Student: What surface does this minibinder cover on its target, a DoxX family protein from a Bryobacterales bacterium?

The target sequence: MPWRRSRLHQSWLVLTLALTLHVAEGAVRDYLSFYNPLAMSLRDMMLWTWMPTFTFAAWLGGWIAILAVLYGMAWFAAYPARWMVWAAIAYAELMFLYAAAKLGFAIYLQKAIPGVYTAPLLVAASGWLTLEAMHALRPPRRPAA

The starting binder: SAEHLFKILVALSVLYLAYVDQRVADYLEAELELLAEEKGPDSEEINAALRATREARRQAIAAEEAALQTLREVREELQ

Predicted structure:
Amino acid sequence: MPWRRSRLHQSWLVLTLALTLHVAEGAVRDYLSFYNPLAMSLRDMMLWTWMPTFTFAAWLGGWIAILAVLYGMAWFAAYPARWMVWAAIAYAELMFLYAAAKLGFAIYLQKAIPGVYTAPLLVAASGWLTLEAMHALRPPRRPAA
Amino acid sequence: SAEHLFKILVALSVLYLAYVDQRVADYLEAELELLAEEKGPDSEEINAALRATREARRQAIAAEEAALQTLREVREELQ
């Protein structure tokens, strides 16, 4: 059915919009003022010496590049191929785990870290994309004899 | 409490991963059964892959049951 392609496309776009809001929350609530001191502290203590820090421009530019790719891939979802279905599963799984990790950090630190208010939205949207991708992945049916 | 919220979050994450694993196993089993019909039922490579896929599904179901048990225990502790 044509609307099944449209539903995979819609669920991908909704998740990407949720991620856009999540990045916007991080920018407004100054996520890097939280993250960079933590990363520097961990590097100074020799716990995670490879942990990077970012300027605001690099962080935002990186997210804008990621979002541009994700919005661009949504355009290709109008012509669903099997690779696009697997890409949707990977995207949804990564976003679910990413949002769950942020919620876990908020619980552990007992504070509303930047991004925590949109993390439930990411969980819900990634769940929806997962369901739509699993429907699109249905096993091939044998032809009627 | 914070401990209960963390347990709920972990259990829900396990349920999500178990769901994905079961659906991927469903897909793989169907593909392997079609391939077995093409290559004949005595291909050991295909039969070994089928056994592995079915075992992965069983493990995902067991993880799902464990996560559900965790959620029931948390619910009882909160009452």
């Amino acid at each position: 059915m044509p609307w099944r392609r449209s539903r995979l496309h819609q669920s991908w776009l909704v998740l990407t919009l949720a991620l856009t809001l999540h990045v916007a929350e991080g920018a407004v609530r100054d996520y890097l003022s939280f993250y960079n001191p933590l990363a520097m502290s961990l590097r100074d203590m020799m716990l995670w010496t490879w942990m990077p820090t970012f300027t605001f421009a690099a962080w935002l530019g990186g997210w804008i590049a990621i979002l541009a790719v994700l919005y661009g891939m949504a355009w290709f979802a109008a012509y669903p191929a099997r690779w696009m279905v697997w890409a949707a599963i990977a995207y949804a799984e990564l976003m679910f785990l990413y949002a769950a990790a942020k919620l876990g950090f908020a619980i552990y630190l007992q504070k509303a870290i930047p991004g925590v208010y949109t993390a439930p939205l990411l969980v819900a949207a990634s769940g929806w994309l997962t369901l739509e991708a699993m429907h699109a992945l249905r096993p091939p049916r044998r032809p009627a004899a | 409490s914070a401990e209960h919220l963390f347990k709920i979050l972990v259990a829900l994450s396990v349920l999500y991963l178990a769901y994905v694993d079961q659906r991927v196993a469903d897909y793989l089993e169907a593909e392997l059964e079609l391939l077995a019909e093409e290559k004949g039922p005595d291909s050991e490579e295909i039969n070994a892959a089928l056994r592995a896929t079915r075992e992965a599904r069983r493990q995902a179901i067991a993880a799902e049951e464990a996560a559900l048990q965790t959620l029931r225990e948390v619910r009882e502790e909160l009452q």

Tutor: Its first helix lies along a mostly helical, largely hydrophobic face, running from the target's Ile107 past Phe96, Glu93, Thr130 and Met134 to Trp86 and the loop around Pro139. All the structures and binding effects here come from prediction, not from laboratory measurement.

Student: What happens when the binder's Arg23 goes to Phe and Leu34 to Phe?

Tutor: The modelled interaction gets weaker. Phe23 keeps arginine's contact with the target's Met134 and adds Leu137, while position 34 shifts from Pro140 to Arg141. Elsewhere some packing appears, but the binder's Tyr16 loses its packing on Glu93, and Tyr19 leaves Leu131. The bulky rings may nudge the helix out of its fit.

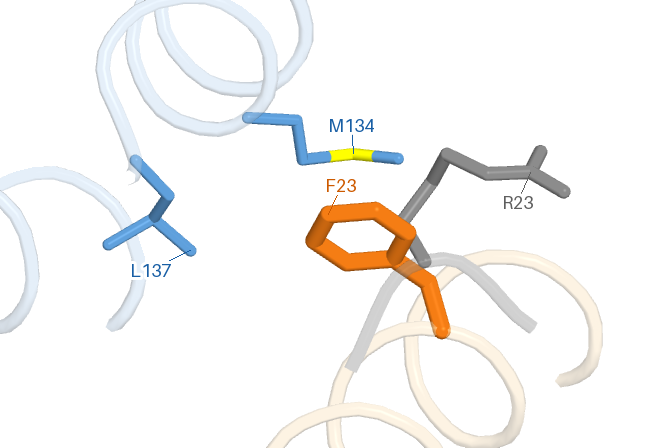
Arg23 to Phe beside the target's Met134 and Leu137, with the old side chain gray, the new one orange and target residues blue. Each close-up shows one of several predicted models, with close polar atoms joined by dashes; the discussion ignores those that don't recur across predictions.

Student: And Tyr19 to Leu, Val20 to Ala and Glu37 to Asp?

Tutor: A large predicted loss, with no reliable placement of the binder. In the parent sequence, Tyr19 spreads across the target's Thr130, Leu131 and Met134, Val20 also meets Met134, and Glu37 makes no lasting contact. Smaller side chains at 19 and 20 probably leave that patch poorly covered.

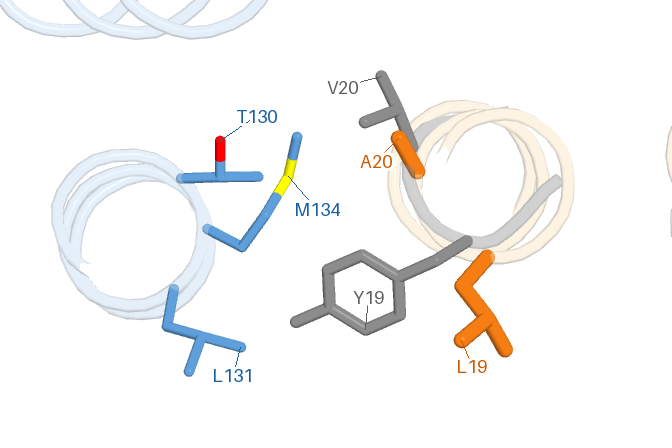
Tyr19 to Leu and Val20 to Ala, overlaid on the parent's pose, near the target's Thr130, Leu131 and Met134.

Student: How about Leu9 to Lys, Leu34 to Ser and Glu37 to Lys?

Tutor: These are expected to reduce affinity sharply, and the binder's position becomes uncertain. Leu9 normally rests on the target's Ala100 and Leu103, which offer nothing to offset a charge. Lysine there is a plausible cause, although serine also removes the leucine that lies against Pro140.

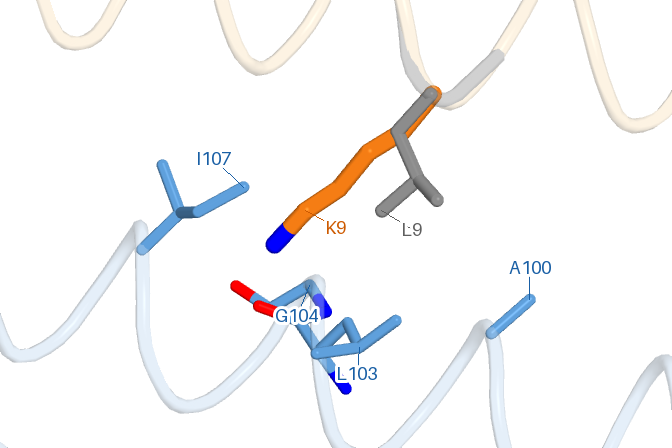
Leu9 to Lys, superimposed on the parent's pose, with the target's Ala100, Leu103, Gly104 and Ile107.

Student: What about Tyr16 to Asn, Asp26 to Val and Tyr27 to Leu?

Tutor: The modelled interaction gets much weaker, and no convincing complex emerges. Tyr16 had packed against the target's Glu93, Phe96 and Thr130, hydrogen bonding to the threonine. Tyr27 had hydrogen bonded to Arg82 and lain against Trp86, Leu137 and Pro139. Asp26 has no stable contact, so losing both rings seems the likelier explanation.

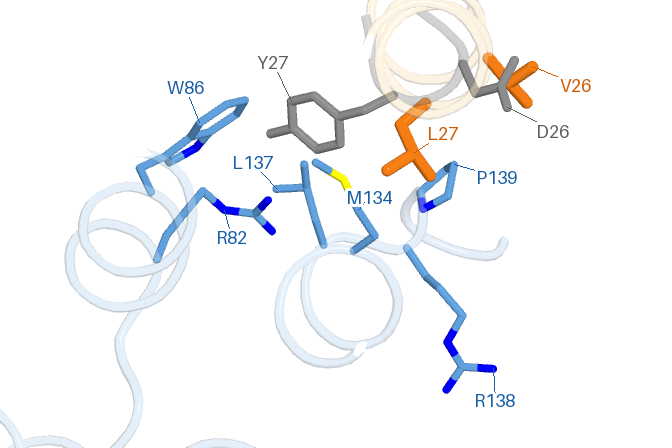
Tyr27 to Leu and Asp26 to Val, placed on the parent's pose, near the target's Arg82, Trp86, Leu137 and Pro139.

Student: Suppose Tyr19 goes to Ile, Glu31 to Phe and Glu37 to Ile.

Tutor: The predicted loss is large, again without a trustworthy pose. Isoleucine may be too compact to span the target's Thr130, Leu131 and Met134 as tyrosine does. Glu31, which touches Pro140, changes too, so position 19 cannot take all the blame.

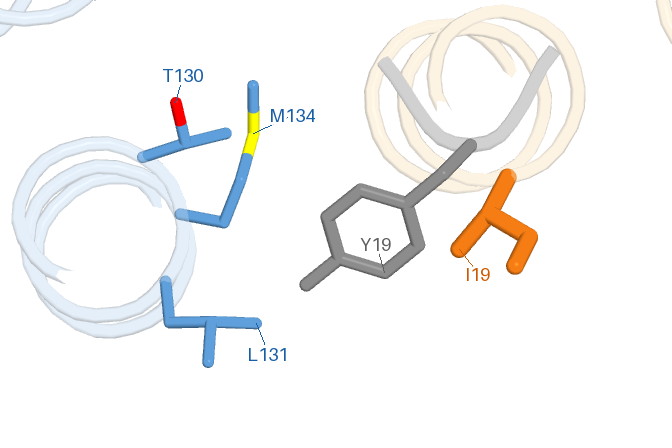
Tyr19 to Ile, modelled on the parent's pose, facing the target's Thr130, Leu131 and Met134.

Student: What do Tyr16 to Leu, Leu34 to Trp and Glu37 to Asp do?

Tutor: Expected affinity falls steeply, and the binder finds no settled position. Leucine cannot reproduce Tyr16's hydrogen bond to the target's Thr130 and gives neighbouring Glu93 no polar partner. Tryptophan might also crowd Pro140.

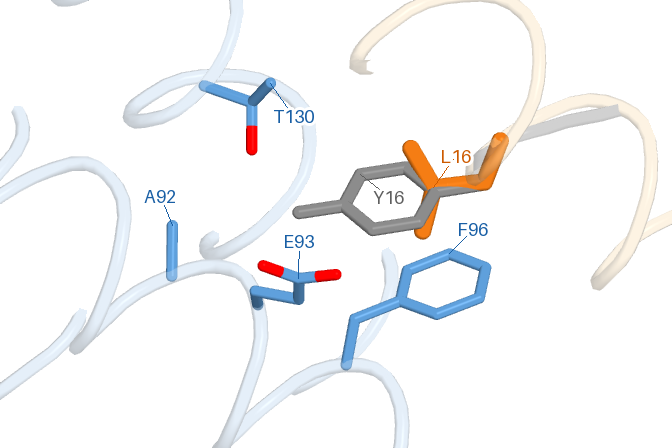
Tyr16 to Leu, overlaid on the parent's pose, among the target's Ala92, Glu93, Phe96 and Thr130.

Student: And Leu12 to Phe with Val24 to Ile?

Tutor: A predicted gain, so this variant becomes the parent sequence. Leu12 only grazed the target's Phe96, whereas Phe12 packs against it. Ile24 keeps valine's contact with Trp86 and brings an extra carbon. Both plausibly bury more hydrophobic surface, though their shares cannot be separated.

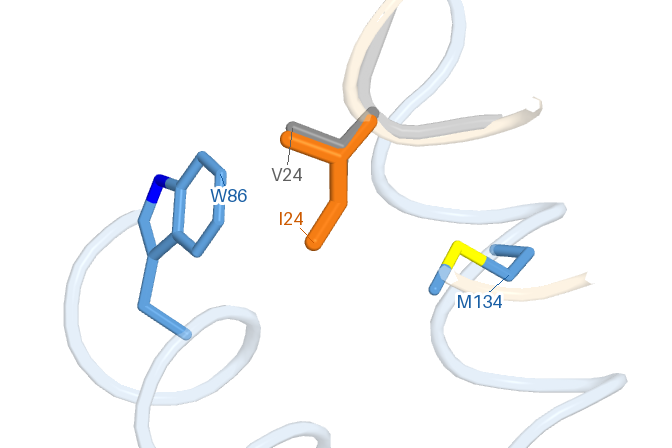
Val24 to Ile next to the target's Trp86 and Met134.

Student: What comes of Tyr16 to Asn with Leu34 to Met?

Tutor: The modelled interaction weakens. In this parent, Tyr16 hydrogen bonds to the target's Thr130 and the backbone of Glu93; Asn16 keeps only the packing on Phe96. Met34 lets go of Pro140, and the binder's Phe12 and Leu17 lose contacts too. Asparagine is polar, but probably too short to fill this site.

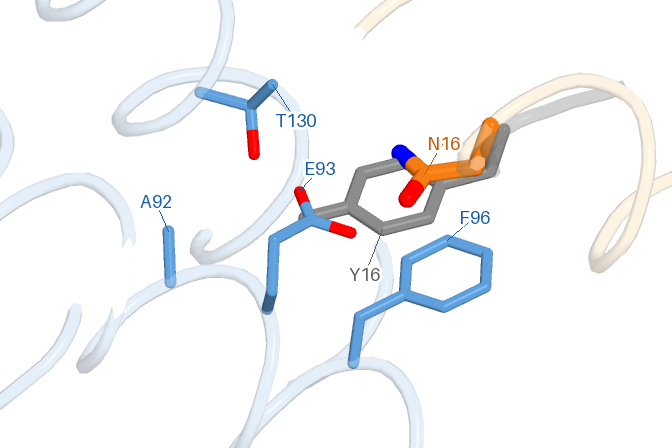
Tyr16 to Asn with the target's Ala92, Glu93, Phe96 and Thr130.

Student: How do Ala2 to His, Ser13 to Thr and Tyr16 to His fare?

Tutor: Together they are expected to enhance affinity, and all are carried forward into the new parent sequence. His2 reaches the target's Gln110, which alanine only brushed, and Thr13 settles against Phe96, perhaps through its added methyl. His16 still packs on Glu93, Phe96 and Thr130, but trades tyrosine's hydrogen bonds for one to the Glu93 side chain. The binder's Phe12 also picks up Val123, while a few contacts elsewhere lapse. The credit belongs to the set.

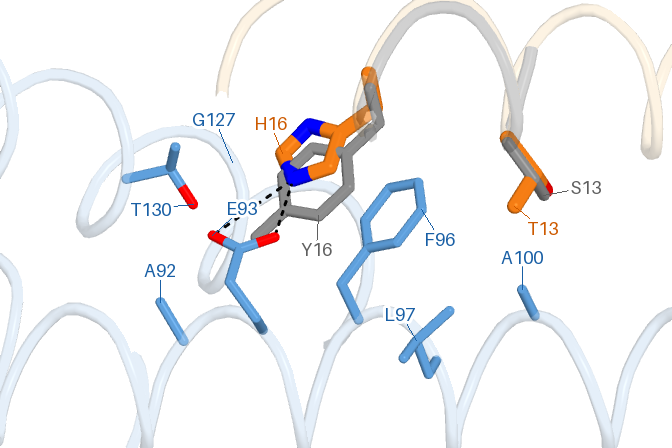
Tyr16 to His and Ser13 to Thr near the target's Glu93, Phe96, Ala100 and Thr130.

Student: What about Leu5 to Ala and His16 to Trp?

Tutor: That gives a predicted loss. Ala5 scarcely reaches the target's Ile107, where leucine packed. Trp16 still hydrogen bonds to Glu93 and extends to Gly127 and Leu131, but the binder's Phe12 loses Val123, and Tyr19 loses Leu131 and Met134. Despite new contacts elsewhere, the larger ring may be displacing its neighbours.

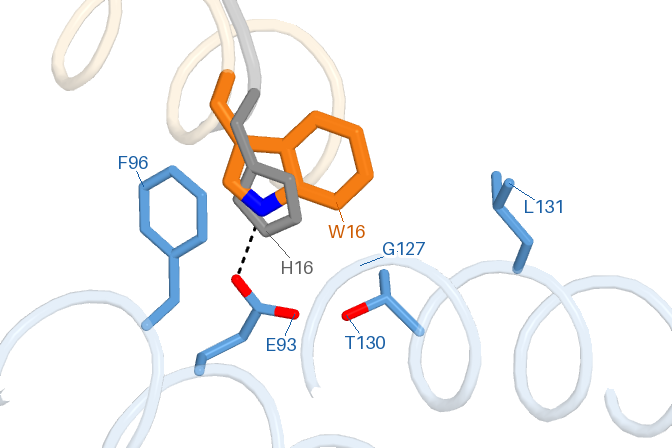
His16 to Trp among the target's Glu93, Phe96, Gly127, Thr130 and Leu131.

Student: And if Tyr19 and Tyr27 both go to Arg?

Tutor: The modelled interaction becomes far weaker, with no dependable pose. Tyr19 covers the target's Thr130, Leu131 and Met134, and Tyr27 now lies on Trp86 and Leu137. Flexible, charged side chains presumably suit these largely nonpolar patches poorly, and Arg27 could also be repelled by the target's Arg82.

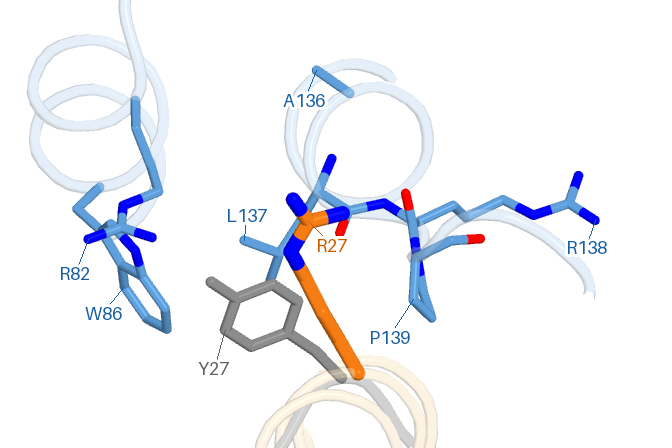
Tyr27 to Arg, superimposed on the parent's pose, near the target's Arg82, Trp86, Leu137 and Pro139.

Student: What follows from Leu9 to Val and Leu17 to Phe?

Tutor: Predicted affinity is essentially unchanged, and the parent sequence stays. Val9 gives up the target's Leu103 and only skims Ala100, Gly104 and Ile107. Phe17 keeps Leu97 and adds Glu93 and Phe96. Better packing at one position may offset poorer packing at the other.

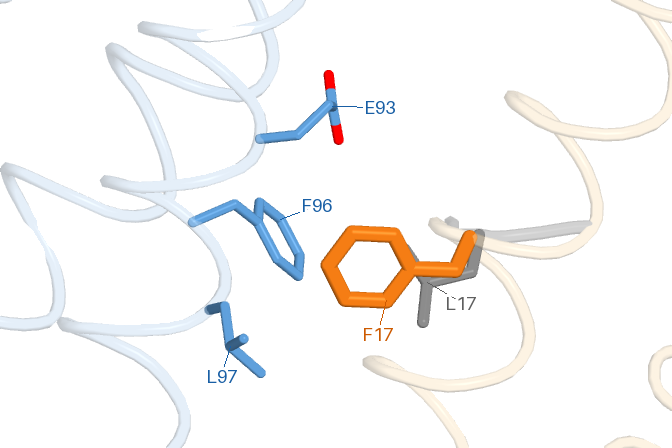
Leu17 to Phe against the target's Glu93, Phe96 and Leu97.

Student: How about Thr13 to Arg with Leu17 to Glu?

Tutor: A large loss is predicted, and the binder cannot be placed with confidence. Thr13 sits on the target's Phe96 and Leu17 on Leu97. Burying charges against those side chains is likely costly, and Glu17 would also be close to the like-charged Glu93.

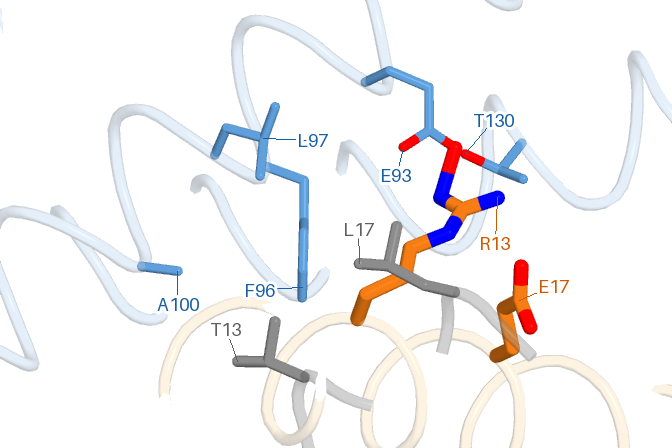
Thr13 to Arg and Leu17 to Glu with the target's Glu93, Phe96, Leu97, Ala100 and Thr130.

Student: What happens with His2 to Ala and His16 to Trp?

Tutor: They are expected to reduce affinity greatly. Ala2 makes only glancing contact with the target's Gln110, where histidine packed. Trp16 again keeps the hydrogen bond to Glu93, while the binder's Phe12 leaves Val123 and Tyr19 leaves Met134. Tyr27 regains its hydrogen bond to Arg82, evidently without compensating.

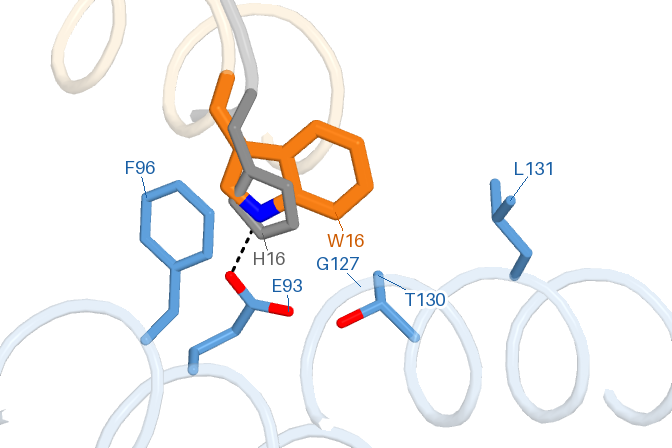
His16 to Trp beside the target's Glu93, Phe96, Gly127, Thr130 and Leu131.

Student: And Ala11 to Ser with His16 to Trp?

Tutor: The modelled interaction is weaker. Neither alanine nor serine at 11 holds any contact with the target, so this is the clearest look at tryptophan, although serine could also loosen the helix. Trp16 reaches Gly127 and Leu131, and the same neighbours lose Val123 and Met134, suggesting that it is too bulky. The steeper predicted drop when Ala2 accompanies it hints that His2 contributes.

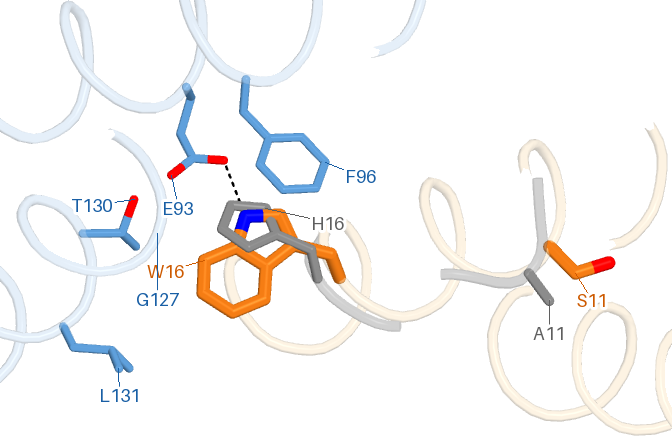
His16 to Trp and Ala11 to Ser, shown with the target's Glu93, Phe96, Gly127, Thr130 and Leu131.

Student: What about Phe6 to Ser and His16 to Phe?

Tutor: Expected affinity drops a long way. Phe6 covers the target's Gly104 and Ile107, whereas serine hardly touches the isoleucine. Phe16 packs on Phe96, Gly127 and Thr130 but has no donor for Glu93. Both the lost packing and the lost hydrogen bond could matter.

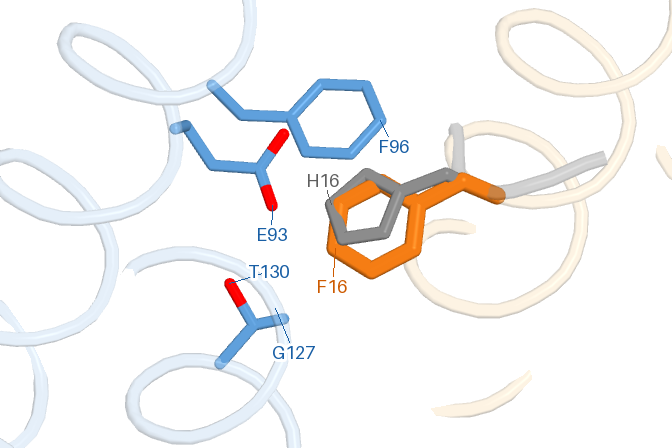
His16 to Phe near the target's Glu93, Phe96, Gly127 and Thr130.

Student: How does a variant with Phe12 to Val, Arg23 to Trp and Ala30 to Gly do?

Tutor: It shows a large predicted loss. Val12 reaches neither Phe96 nor Val123 on the target, and Gly30 gives up alanine's packing on Pro139 and may destabilize the helix. Trp23 keeps Met134 and adds Pro139, apparently too little to make up the difference.

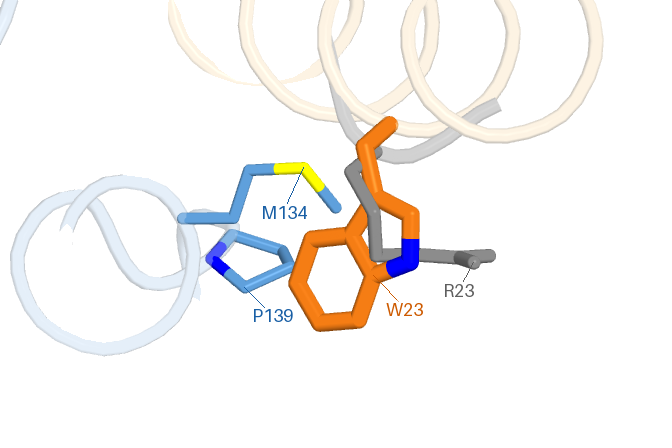
Arg23 to Trp with the target's Met134 and Pro139.

Student: And Leu5 to Val with His16 to Asp?

Tutor: The modelled interaction gets much weaker, leaving no credible pose. Aspartate replaces the hydrogen bond to the target's Glu93 with a probable repulsion between acids. Valine may also fall short of Ile107, which Leu5 reaches.

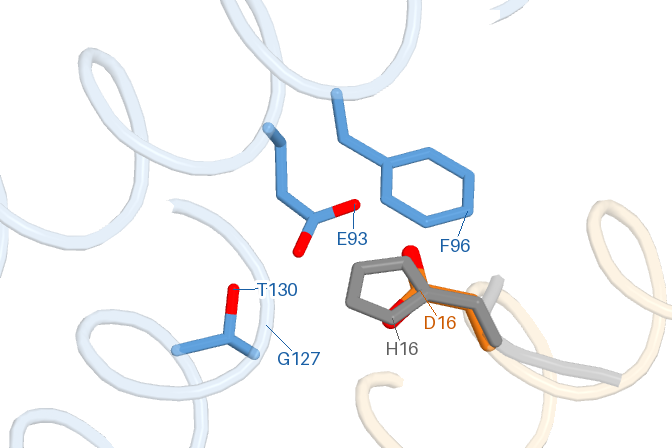
His16 to Asp, overlaid on the parent's pose, facing the target's Glu93, Phe96, Gly127 and Thr130.

Student: Which design comes out best overall?

Tutor: The one combining Ala2 to His, Leu12 to Phe, Ser13 to Thr, Tyr16 to His and Val24 to Ile. Its predicted gain over the start is large, and its interface is modelled with confidence.

Its sequence: SHEHLFKILVAFTVLHLAYVDQRIADYLEAELELLAEEKGPDSEEINAALRATREARRQAIAAEEAALQTLREVREELQ

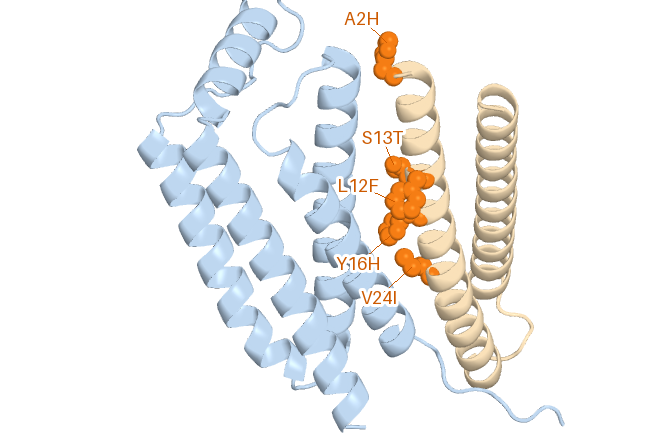
The whole final complex, with the target pale blue, the binder pale orange and side chains that differ from the start as orange spheres.

Student: So what does this target want from a binder?

Tutor: The predictions favor a hydrophobic stripe along the first helix, remembering that these substitutions come in groups. The binder's Leu5, Phe6 and Leu9 cover the target's Leu103, Gly104 and Ile107, while Phe12, Thr13 and Leu17 surround Phe96 and Leu97. Tyr19 spans Thr130, Leu131 and Met134, and Ile24 and Tyr27 meet Trp86. At the ends, His2 lies on Gln110 and Ala30 on Pro139.

Position 16 appears to want a moderately sized ring that can hydrogen bond, with histidine facing Glu93 in the best design. The predictions discourage tryptophan, short side chains or purely nonpolar ones there, new charges at 9, 13, 17, 19 or 27, and shrinking the aromatic residues that carry the packing.